Researcher: The target is large ribosomal subunit protein uL24 from a Planctomycetaceae bacterium: MAIRIKVGDMVKVLAGDDREEGRVTSINHATRMVVVEGMNKVKKSVRRSQKNPRGGKLDKEMPLPISRVQFLCPSCGKGTRLGARVNADKSKVRHCKKCKWEEEISPARSN

The starting nanobody, numbered sequentially like the target, is: QVQLVESGGGLVQAGGSLRLSCAASGFTSDNRLEAWYRQAPGKEREWVAAIFVIGSWERYADSVKGRFTISRDNAKNTVYLQMNSLKPEDTAVYYCNVMDFLTRSDDNQYWGQGTQVTVSA

Predicted starting complex, target first:
């Protein structure tokens, strides 16, 4: 199962509290988890140390399952699942399943 | 109320350049997706480029990548489409489109009246 969302994409978080839209900052393909900027924050208590002399709570963006996010389509503006297609010239595209938007992900190959 | 006013269209020879402008007014949030579409005679309207207002996230149709650039002037609340290396195939009415995510409704989309771009061979 290929992950079709890329680092740098805008996505909608399906069960978010504050802001639905955010940029993907990392993807773990083995765990199928993504980190989305500004999303899924937890506060982590830290003790005083040389690295953190004040101690206290720090916000940390935690990974989300990829099933909890959808690509933000720049054409229709909706959260969508992405399809994939190989064209006759062997080029590959990813596409919105809700509208006609598509984007090439690898160029045509010579045979 | 909400208004979108396109300008900058015209007649240009192939290889030339134009810059389209879309002045937006009446929006109260910057949580918006702003886009350009075009429609040639006898064809369906097609997406050209989009920019998310509060981010540096721009996307382009494959047919215009490397030739067209979408940008904003935040002070003027105006989105631009810089069109370089124009081809006769770029001839169309170009429309400004805004999707405002402040409301949680699917009826959050606004359109301009369009501006004609004609590229002669």

Modeller: All structures and binding effects here are predicted, not measured.

Researcher: Binder L33 rests on target P74, binder F101 meets target E21, L72 and G77, and binder S56 has no steady partner. Is L33->Y/S56->D/F101->L worth making?

Modeller: Probably not; binding is predicted to fall. The mutant has no reliable placement, so contacts cannot show which edit is responsible. The starting design remains the reference.

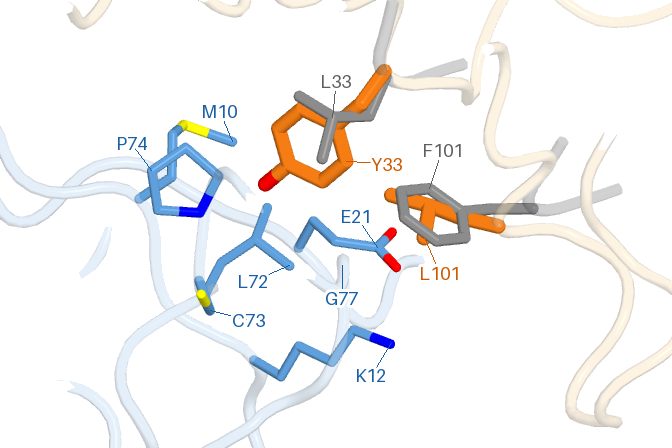
L33->Y/F101->L laid onto the reference pose near target E21, L72, P74 and G77, with old side chains gray, new ones orange and target residues blue. These views use one predicted model apiece and draw its polar contacts as dashes; a bond that most other predictions lack is treated as absent in the text.

Researcher: Binder N31 grazes target R19 and E21, and binder F52 lies against target M10 and L72. Does N31->R/F52->Y/S56->D make the nanobody stickier?

Modeller: Yes, it is predicted to be stickier, and it becomes the reference. R31 forms a salt bridge with target E21, Y52 adds a hydrogen bond to that glutamate, and the D56 backbone bonds to target R23. Binder F101 also gains target K12. Giving E21 two partners plausibly helps, though no edit is isolated.

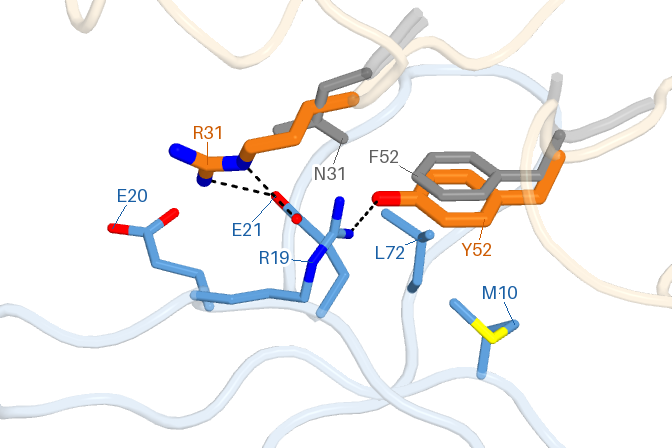
N31->R/F52->Y beside target M10, R19, E21 and L72.

Researcher: Binder G55, in CDR2, only brushes target R23. Would G55->V improve on the reference?

Modeller: No, the prediction is roughly equal, so glycine stays. Valine reaches target M10, but binder D56 loses its backbone bond to target R23. The two changes may cancel.

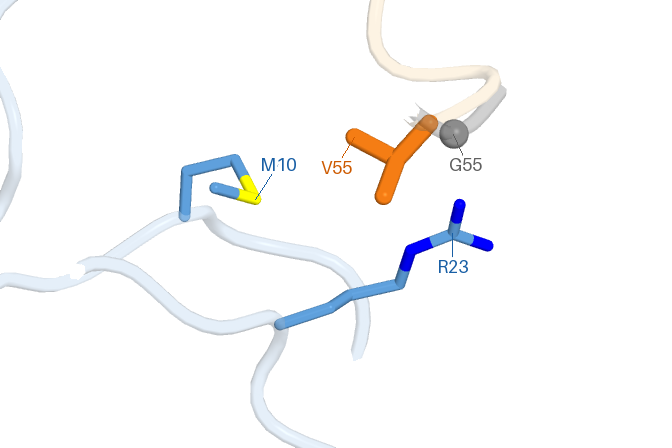
G55->V beside target M10 and R23.

Researcher: Binder Y52, also in CDR2, touches target M10 and L72 and hydrogen-bonds to E21. In which direction does Y52->W push binding?

Modeller: Downward, in the prediction. Tryptophan still touches all three, but the E21 bond disappears, as does the contact of binder F101 with target K12. A larger ring apparently cannot replace a well-placed hydroxyl.

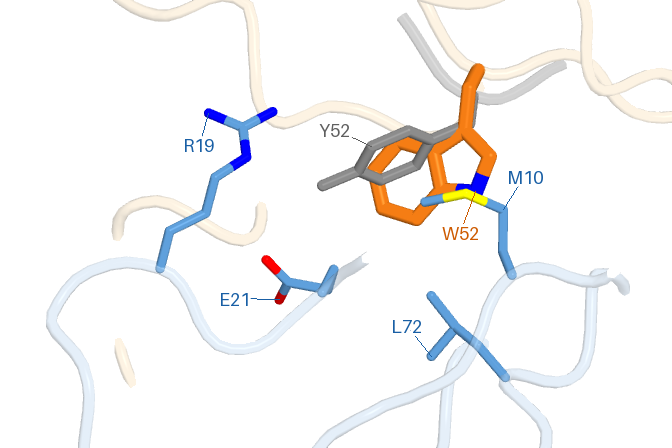
Y52->W beside target M10, E21 and L72.

Researcher: Would the nanobody bind better or worse with Y52->I at that same spot?

Modeller: Far worse, as modelled, with no dependable pose to inspect. Isoleucine has neither the ring nor the hydroxyl, so it may sacrifice both packing and hydrogen bonding.

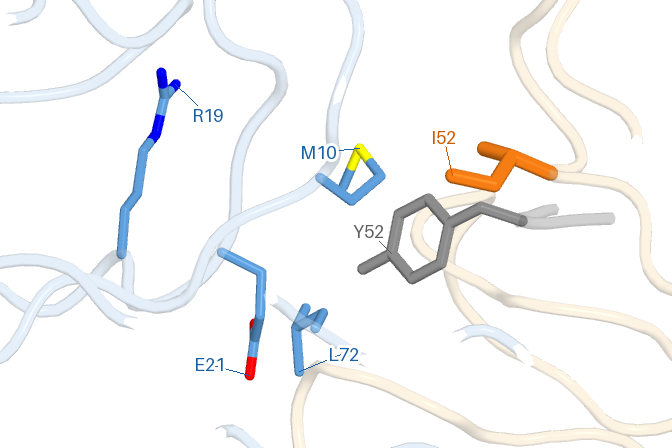
Y52->I beside target M10, E21 and L72.

Researcher: Y52->F keeps the ring and removes the hydroxyl that meets target E21. Is it worth it?

Modeller: Probably not; weaker binding is predicted. Phenylalanine keeps target M10 and L72 but lets go of E21. Binder Y37 also loses a hydrogen bond to target S75, and binder F101 loses target K12. This single edit suggests that the hydroxyl matters in this reference.

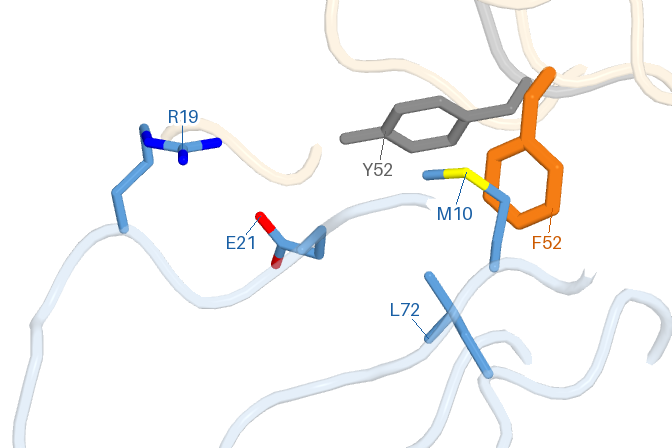
Y52->F beside target M10, E21 and L72.

Researcher: Binder L33, in CDR1, sits on target P74, binder G55 skims target R23, and binder R104 has no lasting contact in this reference. Does L33->V/G55->A/R104->P make it stickier?

Modeller: No, it is expected to be far less sticky, and its placement is uncertain. Valine may fall short of P74, or proline may distort CDR3, but the effects cannot be separated.

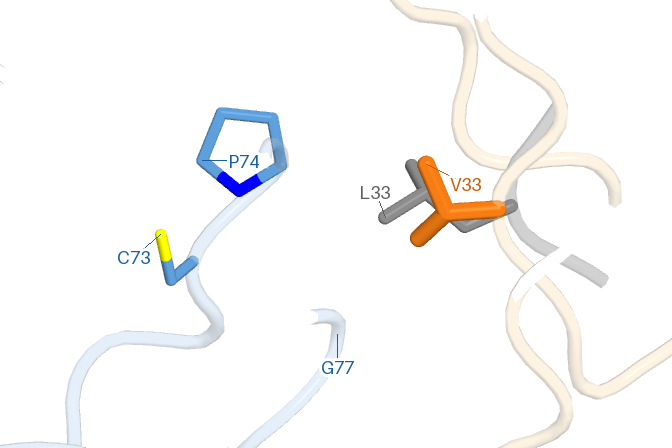
L33->V beside target C73, P74 and G77.

Researcher: L33->T/Y52->A/D56->T changes the binder's partners for target P74, the M10, E21 and L72 patch, and R23, respectively. Is it an improvement?

Modeller: No, a large step backward is predicted. No trustworthy pose emerges, but shrinking both L33 and Y52 probably strips away important hydrophobic contact.

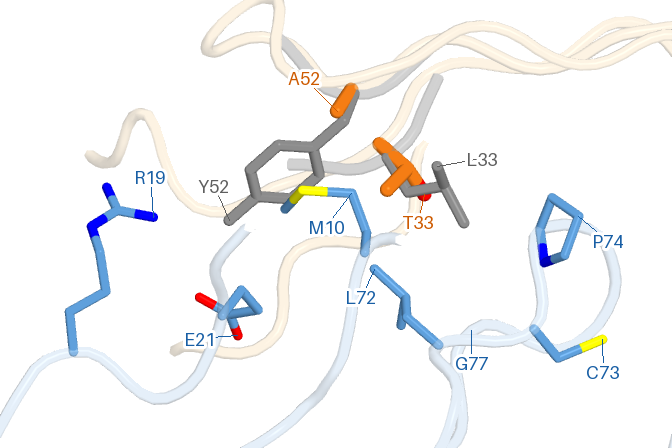
L33->T/Y52->A laid onto the reference pose near target M10, E21, L72 and P74.

Researcher: Binder D30 has no steady partner, while Y52 and D56 bond to target E21 and R23. Which way does D30->Q/Y52->F/D56->W move binding?

Modeller: The computed direction is downward. Q30 stays unengaged, F52 keeps its packing without the E21 bond, and W56 only grazes R23. Binder F101 loses target K12 again. The result resembles Y52->F alone, so the missing hydroxyl may contribute.

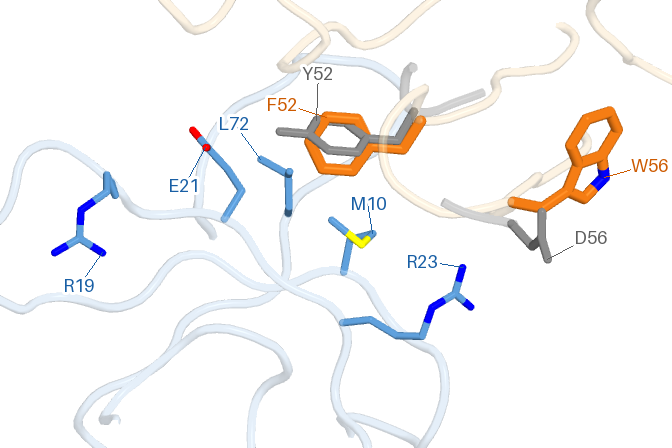
Y52->F/D56->W beside target M10, E21, R23 and L72.

Researcher: Binder I54 makes no stable contact, the D56 backbone bonds to target R23, and M99 in CDR3 lies against target C76 and G77. Better or worse after I54->G/D56->T/M99->K?

Modeller: Better, by prediction, and this becomes the reference. K99 keeps both contacts and adds a hydrogen bond to the backbone of target S75. G54 stays unengaged, T56 only brushes R23, and binder W57 loses contact with target D9. Lysine's long chain and polar tip offer a plausible explanation, though the other edits may share the credit.

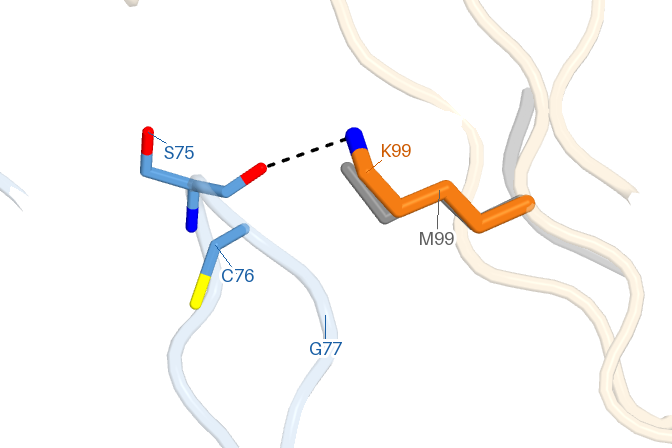
M99->K beside target S75, C76 and G77.

Researcher: Binder L33 and A50 both touch target P74, and binder F101 covers target E21, L72 and G77. Is L33->T/A50->W/F101->R worthwhile?

Modeller: Probably not; binding is predicted to fall steeply. W50 reaches target M10, L72 and P74, and R101 forms a salt bridge with E21, but T33 disengages and the pose shifts. Binder R31 and Y52 lose their bonds to E21, and the bond to the P74 backbone passes from binder W47 to Y37. The new contacts seem to displace a better arrangement.

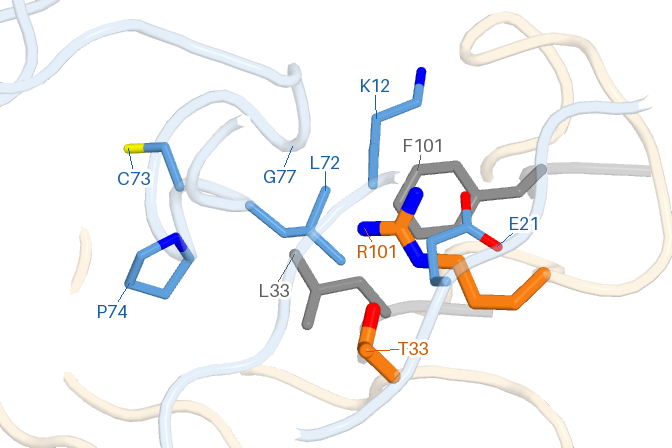
L33->T/F101->R beside target E21, L72, P74 and G77.

Researcher: Binder R31 pairs with target E21 and bonds to the R19 backbone. Binder T56 skims target R23, and F101 still covers target E21, L72 and G77. Does R31->D/T56->G/F101->L make it stickier?

Modeller: No, less sticky in the prediction. D31 puts a negative charge near E21, binder Y52 loses E21, and L101 retains only G77, which binder K99 no longer touches. G56 still skims R23. Charge repulsion is a likely contributor.

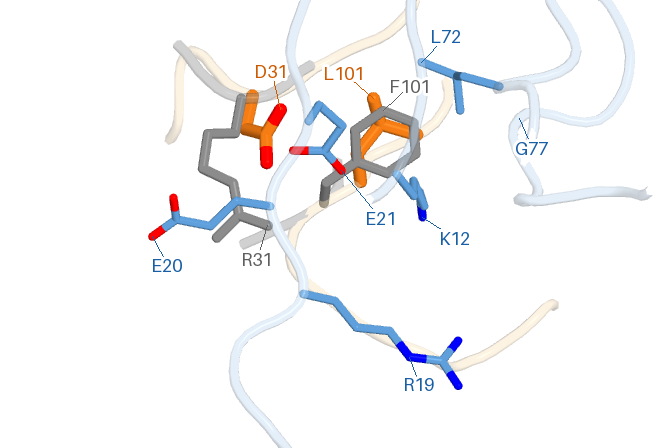
R31->D/F101->L beside target R19, E21, L72 and G77.

Researcher: Binder R31 and Y52 hold target E21, while binder W57 bonds to the target G8 backbone and touches M10 and P74. Would R31->H/Y52->K/W57->I improve on the reference?

Modeller: No, it is a major predicted setback. Without a credible pose, I can only infer that removing two aromatic side chains from around target M10 is costly.

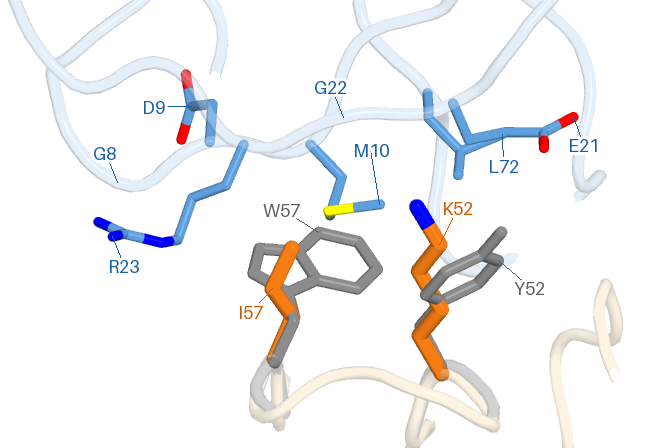
Y52->K/W57->I laid onto the reference pose near target G8, M10 and E21.

Researcher: Binder Y52 meets target M10 and E21, F101 meets target E21, L72 and G77, and its neighbour L102 has no steady partner. Where does Y52->F/F101->L/L102->A push binding?

Modeller: Nowhere much, as computed, so the reference stands. F52 touches only M10, L101 keeps E21 and L72, and A102 stays free. Binder W57 gains target L72, while binder K99 loses G77. The contacts do not clearly explain why losing the hydroxyl is tolerated here.

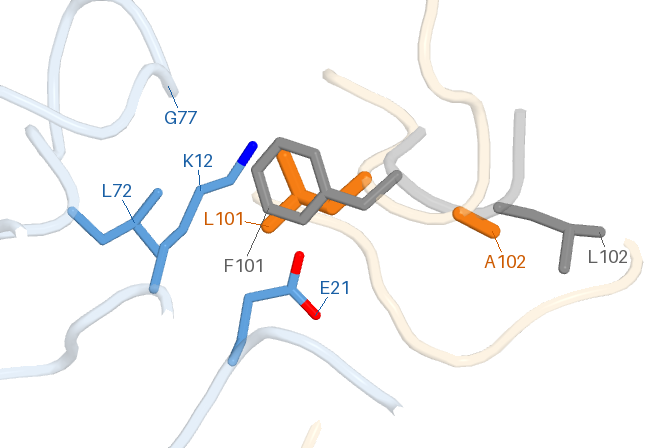
F101->L/L102->A beside target K12, E21, L72 and G77.

Researcher: Binder G55 now sits between G54 and T56, without a steady target contact. Would binding be better or worse after G55->V?

Modeller: Better is the prediction, and this becomes the reference. V55 nestles against target M10 and R23, and binder Y52 regains target L72, although binder R59 loses its salt bridge to target E103. The same edit was neutral earlier, so its changed neighbours may let valine fit better.

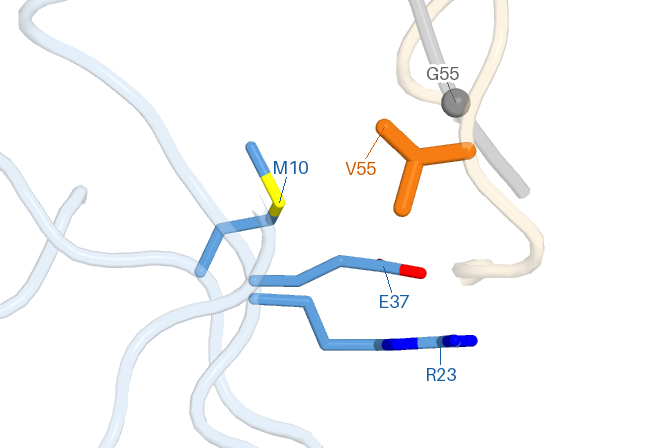
G55->V beside target M10, R23 and E37.

Researcher: Binder R31 pairs with target E21, V55 touches target M10 and R23, and K99 lies along target S75, C76 and G77. Is R31->D/V55->G/K99->E worth a try?

Modeller: Probably not; a large loss of binding is predicted, with no settled pose. Two positive side chains turn negative and the valine goes, so repulsion and lost packing could both contribute.

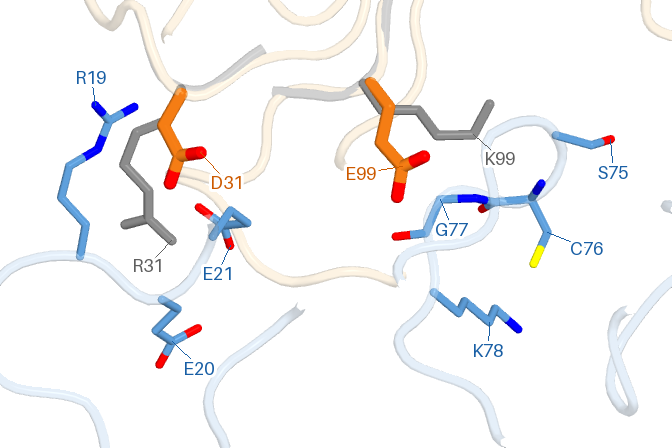
R31->D/K99->E laid onto the reference pose near target E21, S75, C76 and G77.

Researcher: Does K99->D alone, replacing the lysine that bonds to the target S75 backbone, make the binder stickier?

Modeller: No, it is modelled as far less sticky and cannot be placed reliably. Aspartate cannot donate a hydrogen bond to a backbone carbonyl, and it is probably too short and polar to pack as methionine and lysine do.

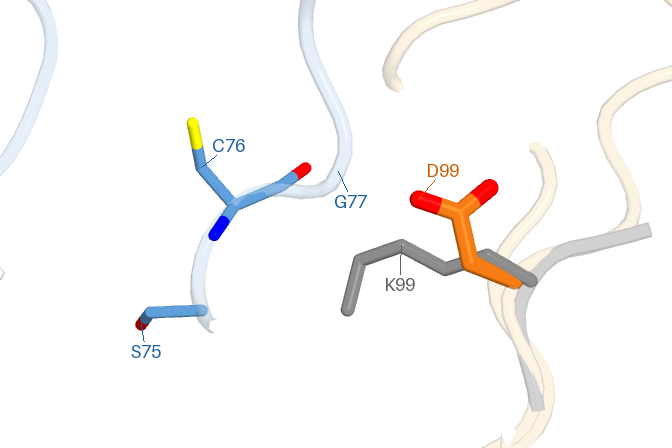
K99->D laid onto the reference pose near target S75, C76 and G77.

Researcher: Binder L33 touches target P74, Y52 meets target M10, E21 and L72, and W57 spans target G8, M10 and P74. Is L33->Q/Y52->K/W57->I an improvement?

Modeller: No, predicted binding is much poorer, and the pose is unresolved. Losing the leucine and both rings probably dismantles the hydrophobic centre of the interface.

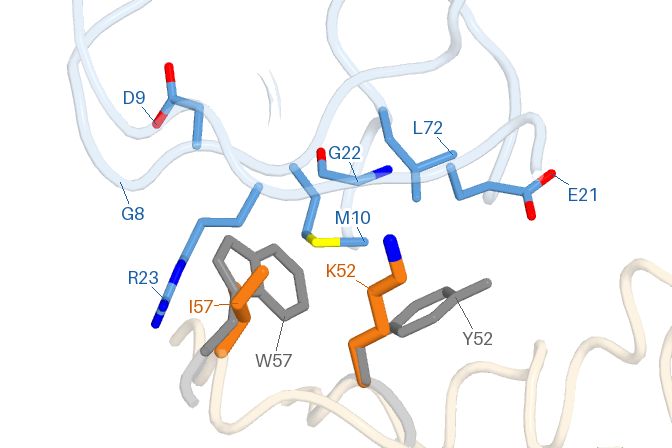
Y52->K/W57->I laid onto the reference pose near target G8, M10, E21 and L72.

Researcher: Would it bind better or worse with only L33->S, at the contact with target P74?

Modeller: Far worse, according to the prediction. Serine makes no steady contact, and binder Y52 loses its packing against target E21 and L72. Leucine seems both to cover P74 and to support the tyrosine, consistent with the poorer predictions for every mutant that replaces it.

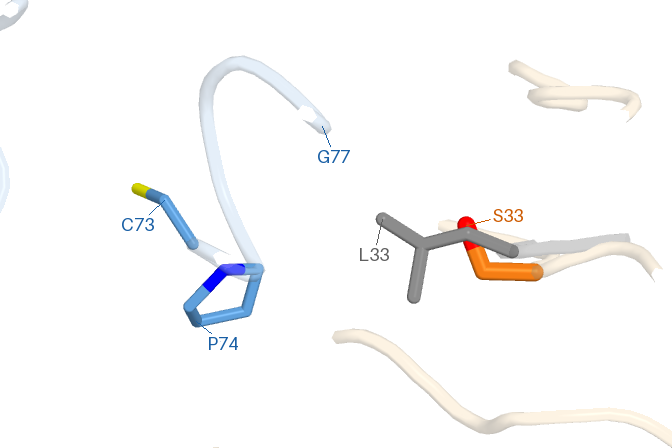
L33->S beside target C73, P74 and G77.

Researcher: Which design comes out best overall?

Modeller: The one carrying N31->R/F52->Y/I54->G/G55->V/S56->T/M99->K, which has a confidently modelled interface and far better predicted binding than the start: QVQLVESGGGLVQAGGSLRLSCAASGFTSDRRLEAWYRQAPGKEREWVAAIYVGVTWERYADSVKGRFTISRDNAKNTVYLQMNSLKPEDTAVYYCNVKDFLTRSDDNQYWGQGTQVTVSA

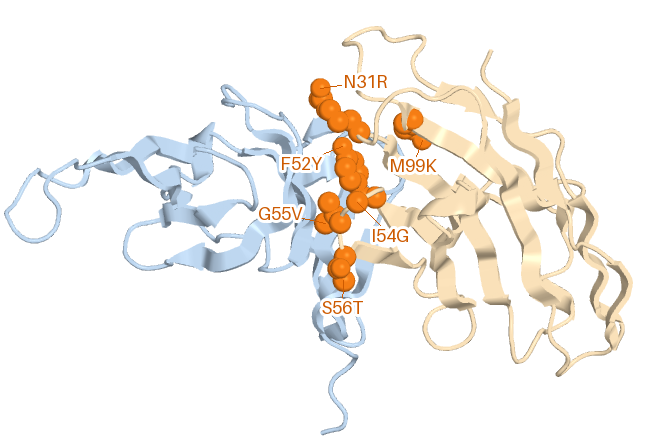
The whole final complex, with the target pale blue, the binder pale orange and side chains that differ from the start as orange spheres.

Researcher: What does this target want from a binder?

Modeller: The predictions favor hydrophobic cover over target M10, L72 and P74, with polar partners around it. On the binder, that means leucine at 33 and an aromatic ring at 52, preferably tyrosine, which joins arginine at 31 in holding target E21. Position 99 suits a long side chain such as lysine, which reaches the target S75 backbone. Valine at 55 helps in the design that already has G54, T56 and K99.

Binder A50, W57 and F101 complete the cover, and framework Y37 and W47 bond to the target backbone at S75 and P74. Binder E44, R59 and K65 pair with target K100, D9 and E103, respectively. None of these is tested alone.

The predictions argue against small polar residues at 33, nonaromatic ones at 52 and acidic ones at 99. With less certainty, because the edits come in groups, they also disfavor an acid at 31, bulk at 50 and the loss of W57.